The binder covers a mostly helical surface of the target, an antitoxin Xre/MbcA/ParS-like toxin-binding domain-containing protein. A helix from the middle of the sequence runs through the site, presenting hydrophobic and charged side chains together, and segments from nearer either end flank it. The binder is an antibody Fv, numbered sequentially along each of its heavy and light chains. All structures and binding outcomes here are computed predictions, not experimental measurements.

Target: MNAAVLNSIARSIEEIERRGGLRGTDIANLTDVSKATVSRWRSGSAKPQPKNELVLADLVYVIKRLEDYYTDEEIRSWLYARHPQLNGERAVDLIHQERTLEVLKVLDRLDSEGYL

Starting design: VH: QVQLQQSGPRLVRPSQTLSLTCAISGDSVTSSFSIWSWIRQSPSRGLEWLGRTYLMRRWLNDYAVSVKSRITVNPDTSRNQFTLQLNSVTPEDTALYYCARGSIISFAFDIWGQGTLVTVSS VL: QSALTQPASVSGSPGQSITISCTGTSSGGVRLAFLSWYQQHPDKAPKVLLYEVSKRASGVSSRFSGSKSGNTASLTISGLQAEDQADYHCSSVTPDLKLVFGGGTKLTVL

Backbone model:
Amino acid sequence: MNAAVLNSIARSIEEIERRGGLRGTDIANLTDVSKATVSRWRSGSAKPQPKNELVLADLVYVIKRLEDYYTDEEIRSWLYARHPQLNGERAVDLIHQERTLEVLKVLDRLDSEGYL
Amino acid sequence: QVQLQQSGPRLVRPSQTLSLTCAISGDSVTSSFSIWSWIRQSPSRGLEWLGRTYLMRRWLNDYAVSVKSRITVNPDTSRNQFTLQLNSVTPEDTALYYCARGSIISFAFDIWGQGTLVTVSS
Amino acid sequence: QSALTQPASVSGSPGQSITISCTGTSSGGVRLAFLSWYQQHPDKAPKVLLYEVSKRASGVSSRFSGSKSGNTASLTISGLQAEDQADYHCSSVTPDLKLVFGGGTKLTVL
Repeated sequence: MNAAVLNSIARSIEEIERRGGLRGTDIANLTDVSKATVSRWRSGSAKPQPKNELVLADLVYVIKRLEDYYTDEEIRSWLYARHPQLNGERAVDLIHQERTLEVLKVLDRLDSEGYL
Repeated sequence: QVQLQQSGPRLVRPSQTLSLTCAISGDSVTSSFSIWSWIRQSPSRGLEWLGRTYLMRRWLNDYAVSVKSRITVNPDTSRNQFTLQLNSVTPEDTALYYCARGSIISFAFDIWGQGTLVTVSS
Repeated sequence: QSALTQPASVSGSPGQSITISCTGTSSGGVRLAFLSWYQQHPDKAPKVLLYEVSKRASGVSSRFSGSKSGNTASLTISGLQAEDQADYHCSSVTPDLKLVFGGGTKLTVL
């Protein structure tokens, strides 16, 4: 707790695993690293490359956008499901491909349609 | 240690543009999990979040509905700072303006600038 | 007008516990899971006390605690001290993650 609100890497992994229902293996697959590497990020004994920091930030933000609509298990299901609104693609695949803005556009439409 | 240092004019005439700058030390405006906000405070409205800029694949902005038509928040990576521009000000825009660093994880503002009292009057 | 409602003032005596509430309006859609509390002394910038309802920011005394129930978050200050006299603000986010502040609460220590 004490090293700050700013210990962003370990905090982001904690949020992804707790709130998004994702495990270390899911994070490893999305960042193209081993599960052991994710564990070293969590402990602070290794630091992600900048491209992988962006994947973590993308995941945190998308999960935060979904939390108001879905439970943790539902968030995981949503991320792995194919969606017509994403042209039949999965959000996890879009995030992995650095196309997170397409996911955010879908979430913006959900907000504006009054399901909130 | 992270610090935010504000600068800008303290008196602005109605219909002009209010411009403030927030210089960042001890952190980078491009930090992956940080969001950079402007917040103002007045006796009648209390604390009021105005908007933010943040880097997520590209620079994004979110603005409060109340000022969305008049506000721009921009990063300046070369000077490690971010700015507020509020167009067409009226005396209702008189307030103490703060910049603040927030988190996309908690949305808490953990670092604040010192505040700039901006008066809008003729 | 604010999507978060706080009492205008609360008071307590040294050594007592006090609680400040922050209630989301039914029309506001405020996500209390991201509720933060700030302390502001006169002529100073706000300082974060708690984030995500109950997590304490670095260096904040354990006398400050947070909880939520229903649509109301609460800040509790135990062992009230003279330096706790300040304004207290809550904030949270809407579903699209924009920020909202409560109206603020003036705490007087008598």

## Light R56Y

If we introduce light R56Y, predicted binding stays about level with the starting design. Neither arginine nor tyrosine makes a lasting contact from this CDR-L2 position, which probably explains the indifference. We keep the starting design.

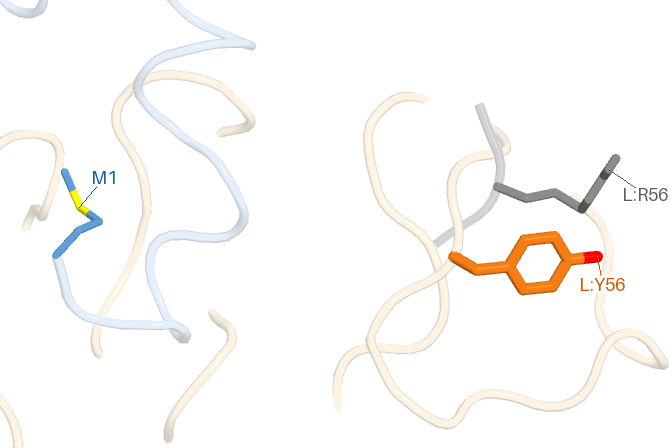
Light R56Y with target M1, showing the old side chain in gray, the new one in orange and the target in blue. Here and below, any dashes link polar atoms that lie close in one sampled model; the discussion ignores those that don't recur across predictions.

## Light F34Y

For the light F34Y mutant, predicted affinity improves greatly. The phenylalanine in CDR-L1 rests against target K64. Tyrosine preserves that packing and adds hydrogen bonds to target K64 and E67, so the likely gain is a hydroxyl placed among charged groups that phenylalanine cannot hydrogen-bond with. Elsewhere, light S58 comes into contact with target M1. This becomes the best design so far.

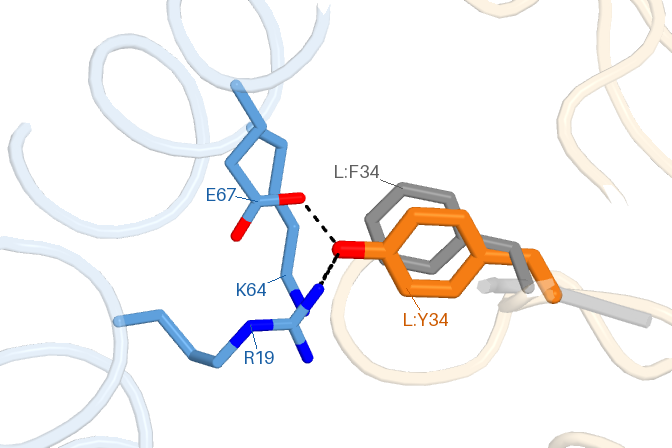
Light F34Y with target R19, K64 and E67.

## Heavy I104D + light S58G

The modelled affinity of heavy I104D + light S58G comes out far behind the best design so far. Heavy I104, in CDR-H3, lies on target A57, V60 and Y61, whereas aspartate only grazes target V60 and K64. Light G58 loses the serine's packing and backbone hydrogen bond with target M1. A carboxylate facing a hydrophobic patch seems the likelier cost, though the pairing leaves that unproven. Neither replacement is kept.

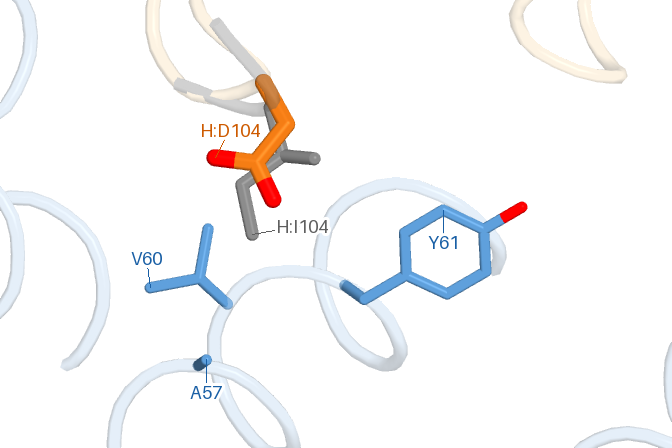
Heavy I104D with target A57, V60 and Y61.

## Heavy I105W + light Y34R

Introducing heavy I105W + light Y34R sharply lowers predicted binding. Beforehand, heavy I105 fits against target R11, S12 and E15, with its backbone hydrogen-bonded to target K64, while light Y34 bonds to target K64 and E67. The mutant cannot be placed reliably on the target, so we have no new contacts to read. Tryptophan may be too bulky, or arginine unwelcome beside a lysine, but both are guesses. We drop the pair.

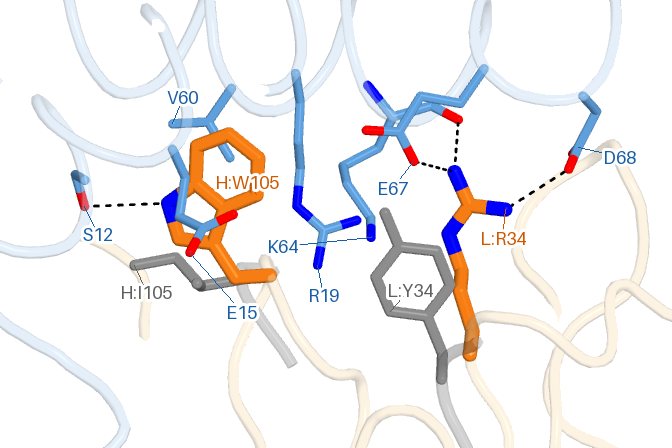
Heavy I105W + light Y34R with target S12, E15, R19, V60, K64, E67 and D68.

## Heavy S32P + heavy S103Y

Introduce heavy S32P + heavy S103Y and you get a decline in computed binding. Proline still touches target E53 but lacks the serine's hydrogen bond to it. Heavy S103 contacts target L6 and bonds to its backbone, while tyrosine finds no stable partner. Light S58 also leaves target M1. Either lost hydrogen bond could contribute, and both serines stay.

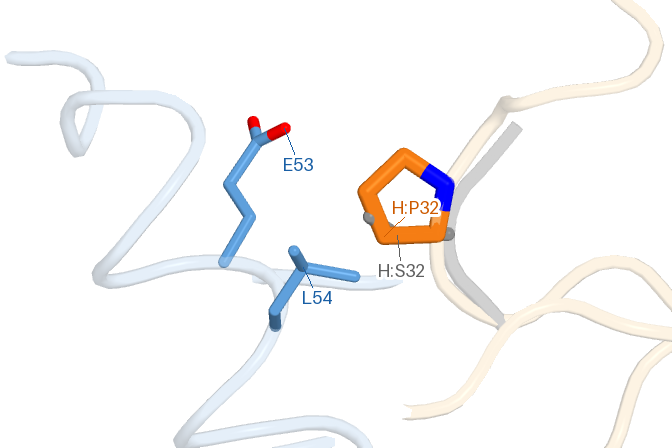
Heavy S32P with target E53 and L54.

## Light S58T

Introduced into the best design so far, light S58T produces no real change in predicted binding. Threonine gives up the packing and backbone hydrogen bond with target M1, while heavy R57 picks up a salt bridge to target E98. The hold on the target's N-terminus may be worth little, or the two changes may offset each other. Serine is retained.

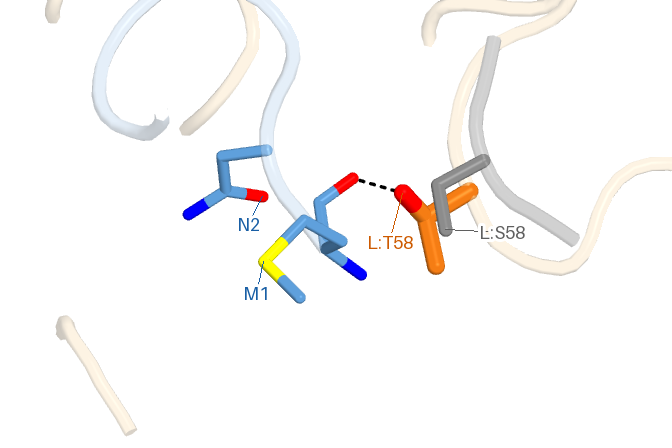
Light S58T with target M1 and N2.

## Light Y51K + light A57V

If we introduce light Y51K + light A57V, we see essentially steady binding in the prediction. The framework tyrosine leans on target L6 and the alanine brushes target M1, but neither successor holds a contact. Light Y34 loses its bond to target K64 as the heavy I104 backbone gains one, and heavy R52 and R57 engage target Y61 and E98, respectively. The contacts at the target's N-terminal tip again look expendable. The pair is not carried forward.

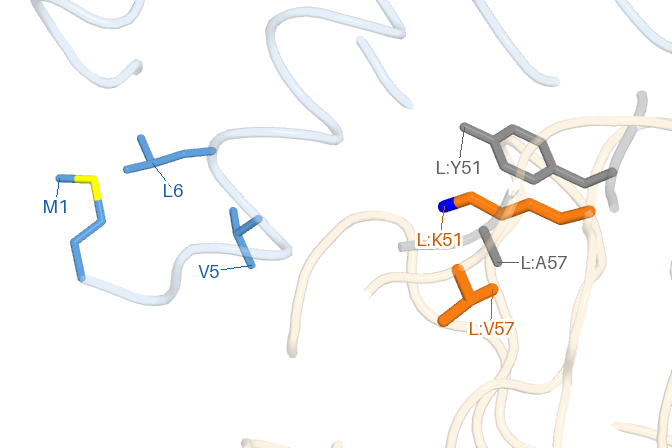
Light Y51K + light A57V with target M1, V5 and L6.

## Heavy Y54L + heavy R58Q

For heavy Y54L + heavy R58Q, computed affinity improves by a wide margin. Both sit in CDR-H2. Leucine keeps the tyrosine's packing against target Y61 without its hydrogen bond, and glutamine lies against target L101 as arginine did.

Around them, heavy R52 now bonds to target Y61 and heavy L60 closes onto that ring. Target K64 trades its bond with light Y34 for one with the heavy I104 backbone, and light S58 releases target M1. The smaller leucine may let the loop settle better, or removing a charge beside target L101 may help; we cannot separate the two. Both enter the best design so far.

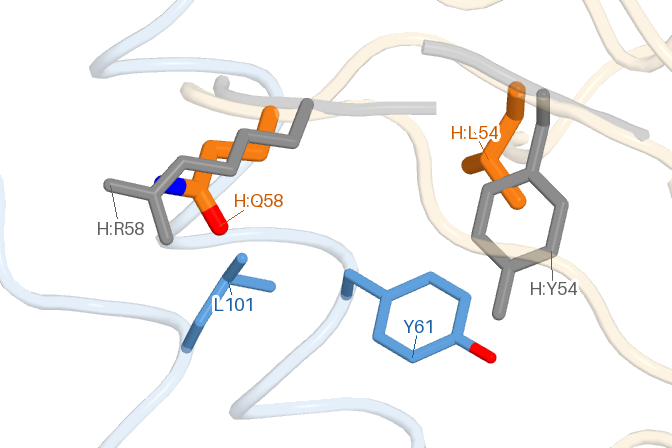
Heavy Y54L + heavy R58Q with target Y61 and L101.

## Heavy R57Y + light D96H

Set against the best design so far, heavy R57Y + light D96H comes out about even in predicted affinity. Tyrosine keeps the arginine's bond to the target K51 backbone and spreads over target L54, V55, D58 and E98, but forfeits the salt bridge to target D58. In CDR-L3, aspartate only skims target R65 and D111, whereas histidine contacts and hydrogen-bonds to the latter. Light R31 also pairs with target D68. Gains and losses may cancel, and we keep neither replacement.

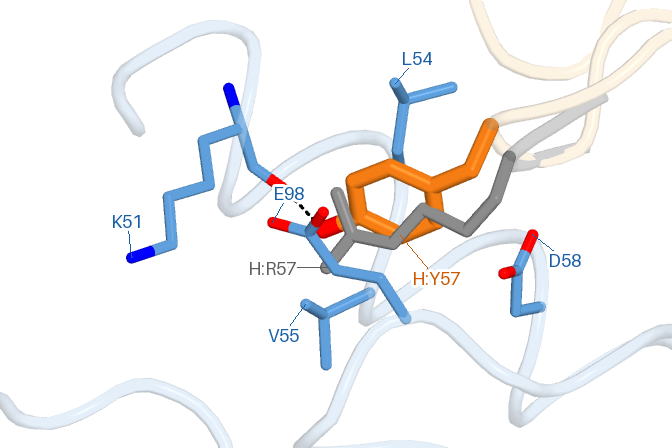
Heavy R57Y with target K51, L54, V55, D58 and E98.

## Heavy M56L

Introducing heavy M56L leaves modelled binding about where it was. Methionine lies against target D58 and Y61, and leucine against target A57 and Y61. Target K64 switches its hydrogen bond from heavy I104 back to light Y34. Either hydrophobic side chain seems adequate to cover target Y61, and methionine stays.

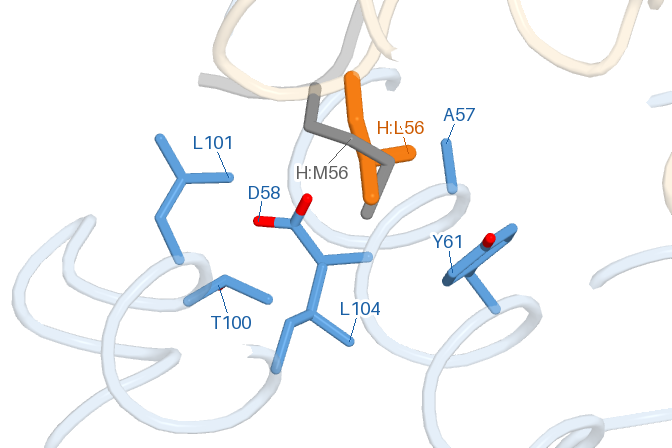
Heavy M56L with target A57, D58, Y61, T100, L101 and L104.

## Light R31H

Introduce light R31H and you get no appreciable shift in predicted binding. The CDR-L1 arginine forms a salt bridge with target E67 and bonds to the target K64 backbone. Histidine instead sits against target E67 and D68, hydrogen-bonding to the aspartate. This acidic patch apparently accepts either polar partner. We continue with arginine.

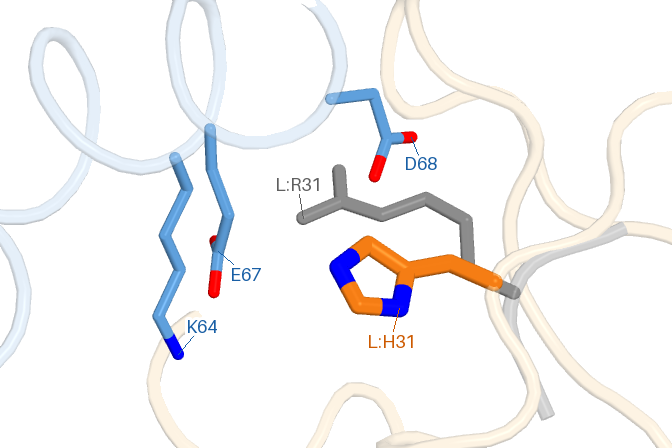
Light R31H with target K64, E67 and D68.

## Heavy F33W + heavy R52L

Placed in the best design so far, heavy F33W + heavy R52L produces little net change in computed binding. In CDR-H1, tryptophan covers the same target residues as phenylalanine: S8, I9, S12, L56 and A57. Leucine loses the arginine's bond to target Y61 and makes no stable contact of its own. Heavy R57 gains contacts with target V55, D58 and I95, while some to target S12 and K64 disappear. The patch seems to have room for a larger ring, although compensation is possible. Neither replacement is adopted.

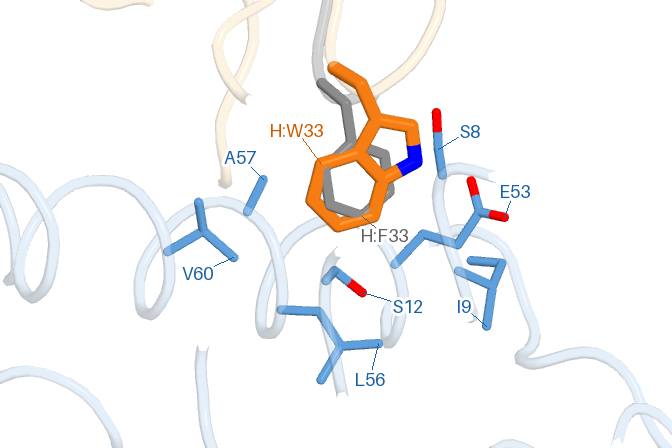
Heavy F33W with target S8, I9, S12, L56 and A57.

## Heavy S32R + light Y34F

If we introduce heavy S32R + light Y34F, we see much looser predicted binding. Arginine abandons the serine's hydrogen bond to target E53 and rests on target L54. Phenylalanine still meets target K64 but cannot bond to target E67. The heavy chain also rearranges its contacts, gaining target N7 while heavy F33 loses target S8, heavy R52 its bond to target Y61, and heavy I104 its contact with target A57. The earlier light F34Y result suggests that the missing hydroxyl matters, though the arginine may add to the loss. Both are discarded.

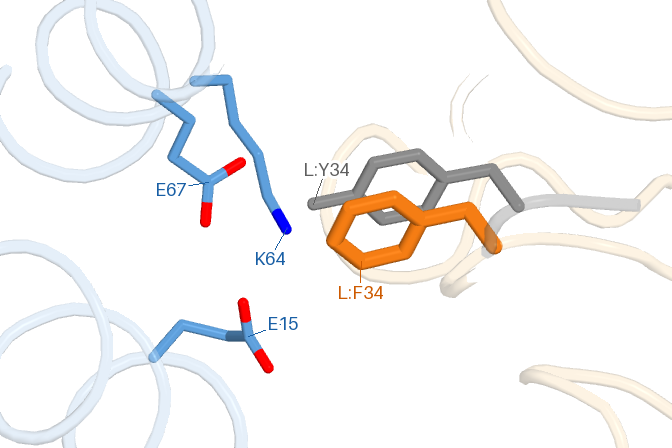
Light Y34F with target E15, K64 and E67.

## Heavy R57A + light A33D

For the heavy R57A + light A33D mutant, predicted affinity improves. Heavy A57 retains contact with target E98 but gives up the arginine's salt bridge to target D58, bond to the target K51 backbone and packing against target L54. Light A33 has no persistent partner, and aspartate only just reaches target R19. Light R31 now lies against target E67 and close to the like-charged target R19.

These contacts do not readily explain the gain. Both replacements make the binder less positive, which might help, but neither is tested alone. This becomes the best design so far.

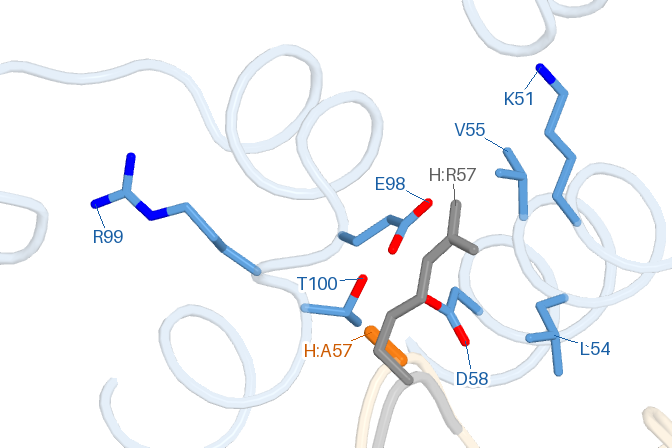
Heavy R57A with target K51, L54, V55, D58 and E98.

## Heavy M56L beside heavy A57

With alanine now next door, the modelled affinity of heavy M56L comes out roughly even with the best design so far. Methionine touches target D58, Y61 and L104. Leucine exchanges target L104 for target A57, and heavy I104 gains contact with target Y61. As before, covering that ring seems possible with either side chain, and methionine is retained.

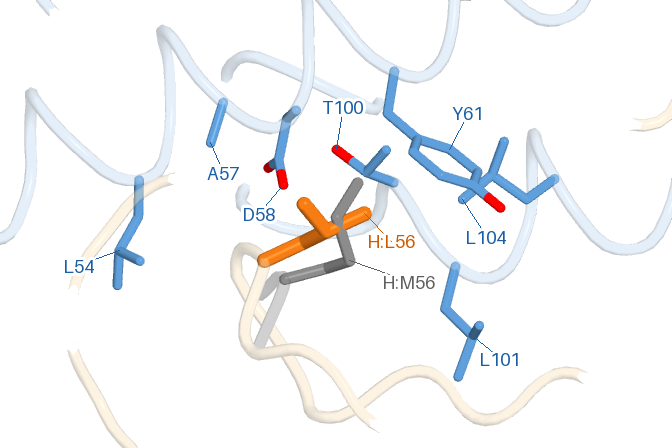
Heavy M56L with target A57, D58, Y61 and L104.

## The best design overall

The highest-ranked design carries heavy Y54L + R57A + R58Q and light A33D + F34Y. It is predicted to bind far better than the starting design, and its interface is modelled with confidence.

Final design: VH: QVQLQQSGPRLVRPSQTLSLTCAISGDSVTSSFSIWSWIRQSPSRGLEWLGRTLLMAQWLNDYAVSVKSRITVNPDTSRNQFTLQLNSVTPEDTALYYCARGSIISFAFDIWGQGTLVTVSS VL: QSALTQPASVSGSPGQSITISCTGTSSGGVRLDYLSWYQQHPDKAPKVLLYEVSKRASGVSSRFSGSKSGNTASLTISGLQAEDQADYHCSSVTPDLKLVFGGGTKLTVL

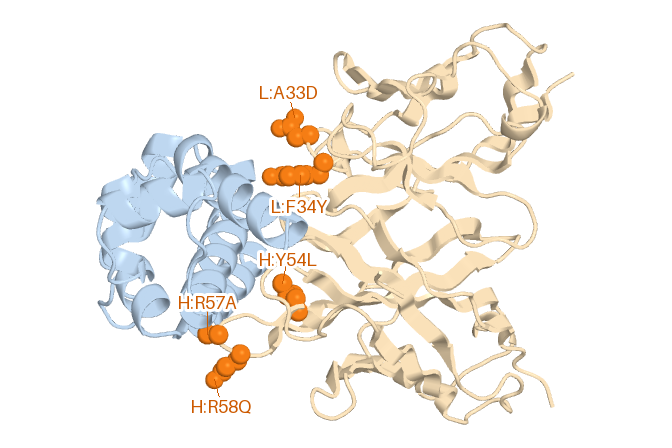
The whole final complex, with the target in pale blue, the binder in pale orange and side chains that differ from the start as orange spheres.

## What this target wants from a binder

The predictions favor hydrophobic cover around target A57, V60 and Y61, supplied by heavy L54, M56, L60 and I104. Leucine serves about as well as methionine at heavy 56. Heavy L54 is favored together with a neutral glutamine at heavy 58, and alanine at heavy 57 together with aspartate at light 33. An aromatic ring at heavy 33 spans target I9 and L56, with heavy I105 against target R11 and S12.

On the charged part of the site, the clearest predicted preference is tyrosine at light 34, which packs against target K64 and hydrogen-bonds to target E67 and, in the final model, R19. Arginine or histidine at light 31 suits target E67 and D68, and a small hydrogen-bonding serine at heavy 32 suits target E53. The CDR-H3 backbone, heavy F107 and light L97 also surround target K64, though those two side chains are never varied.

The predictions argue against removing the light 34 hydroxyl. With less certainty, because each comes paired with another replacement, they also discourage aspartate at heavy 104, bulky aromatics at heavy 103 or 105, and proline or arginine at heavy 32.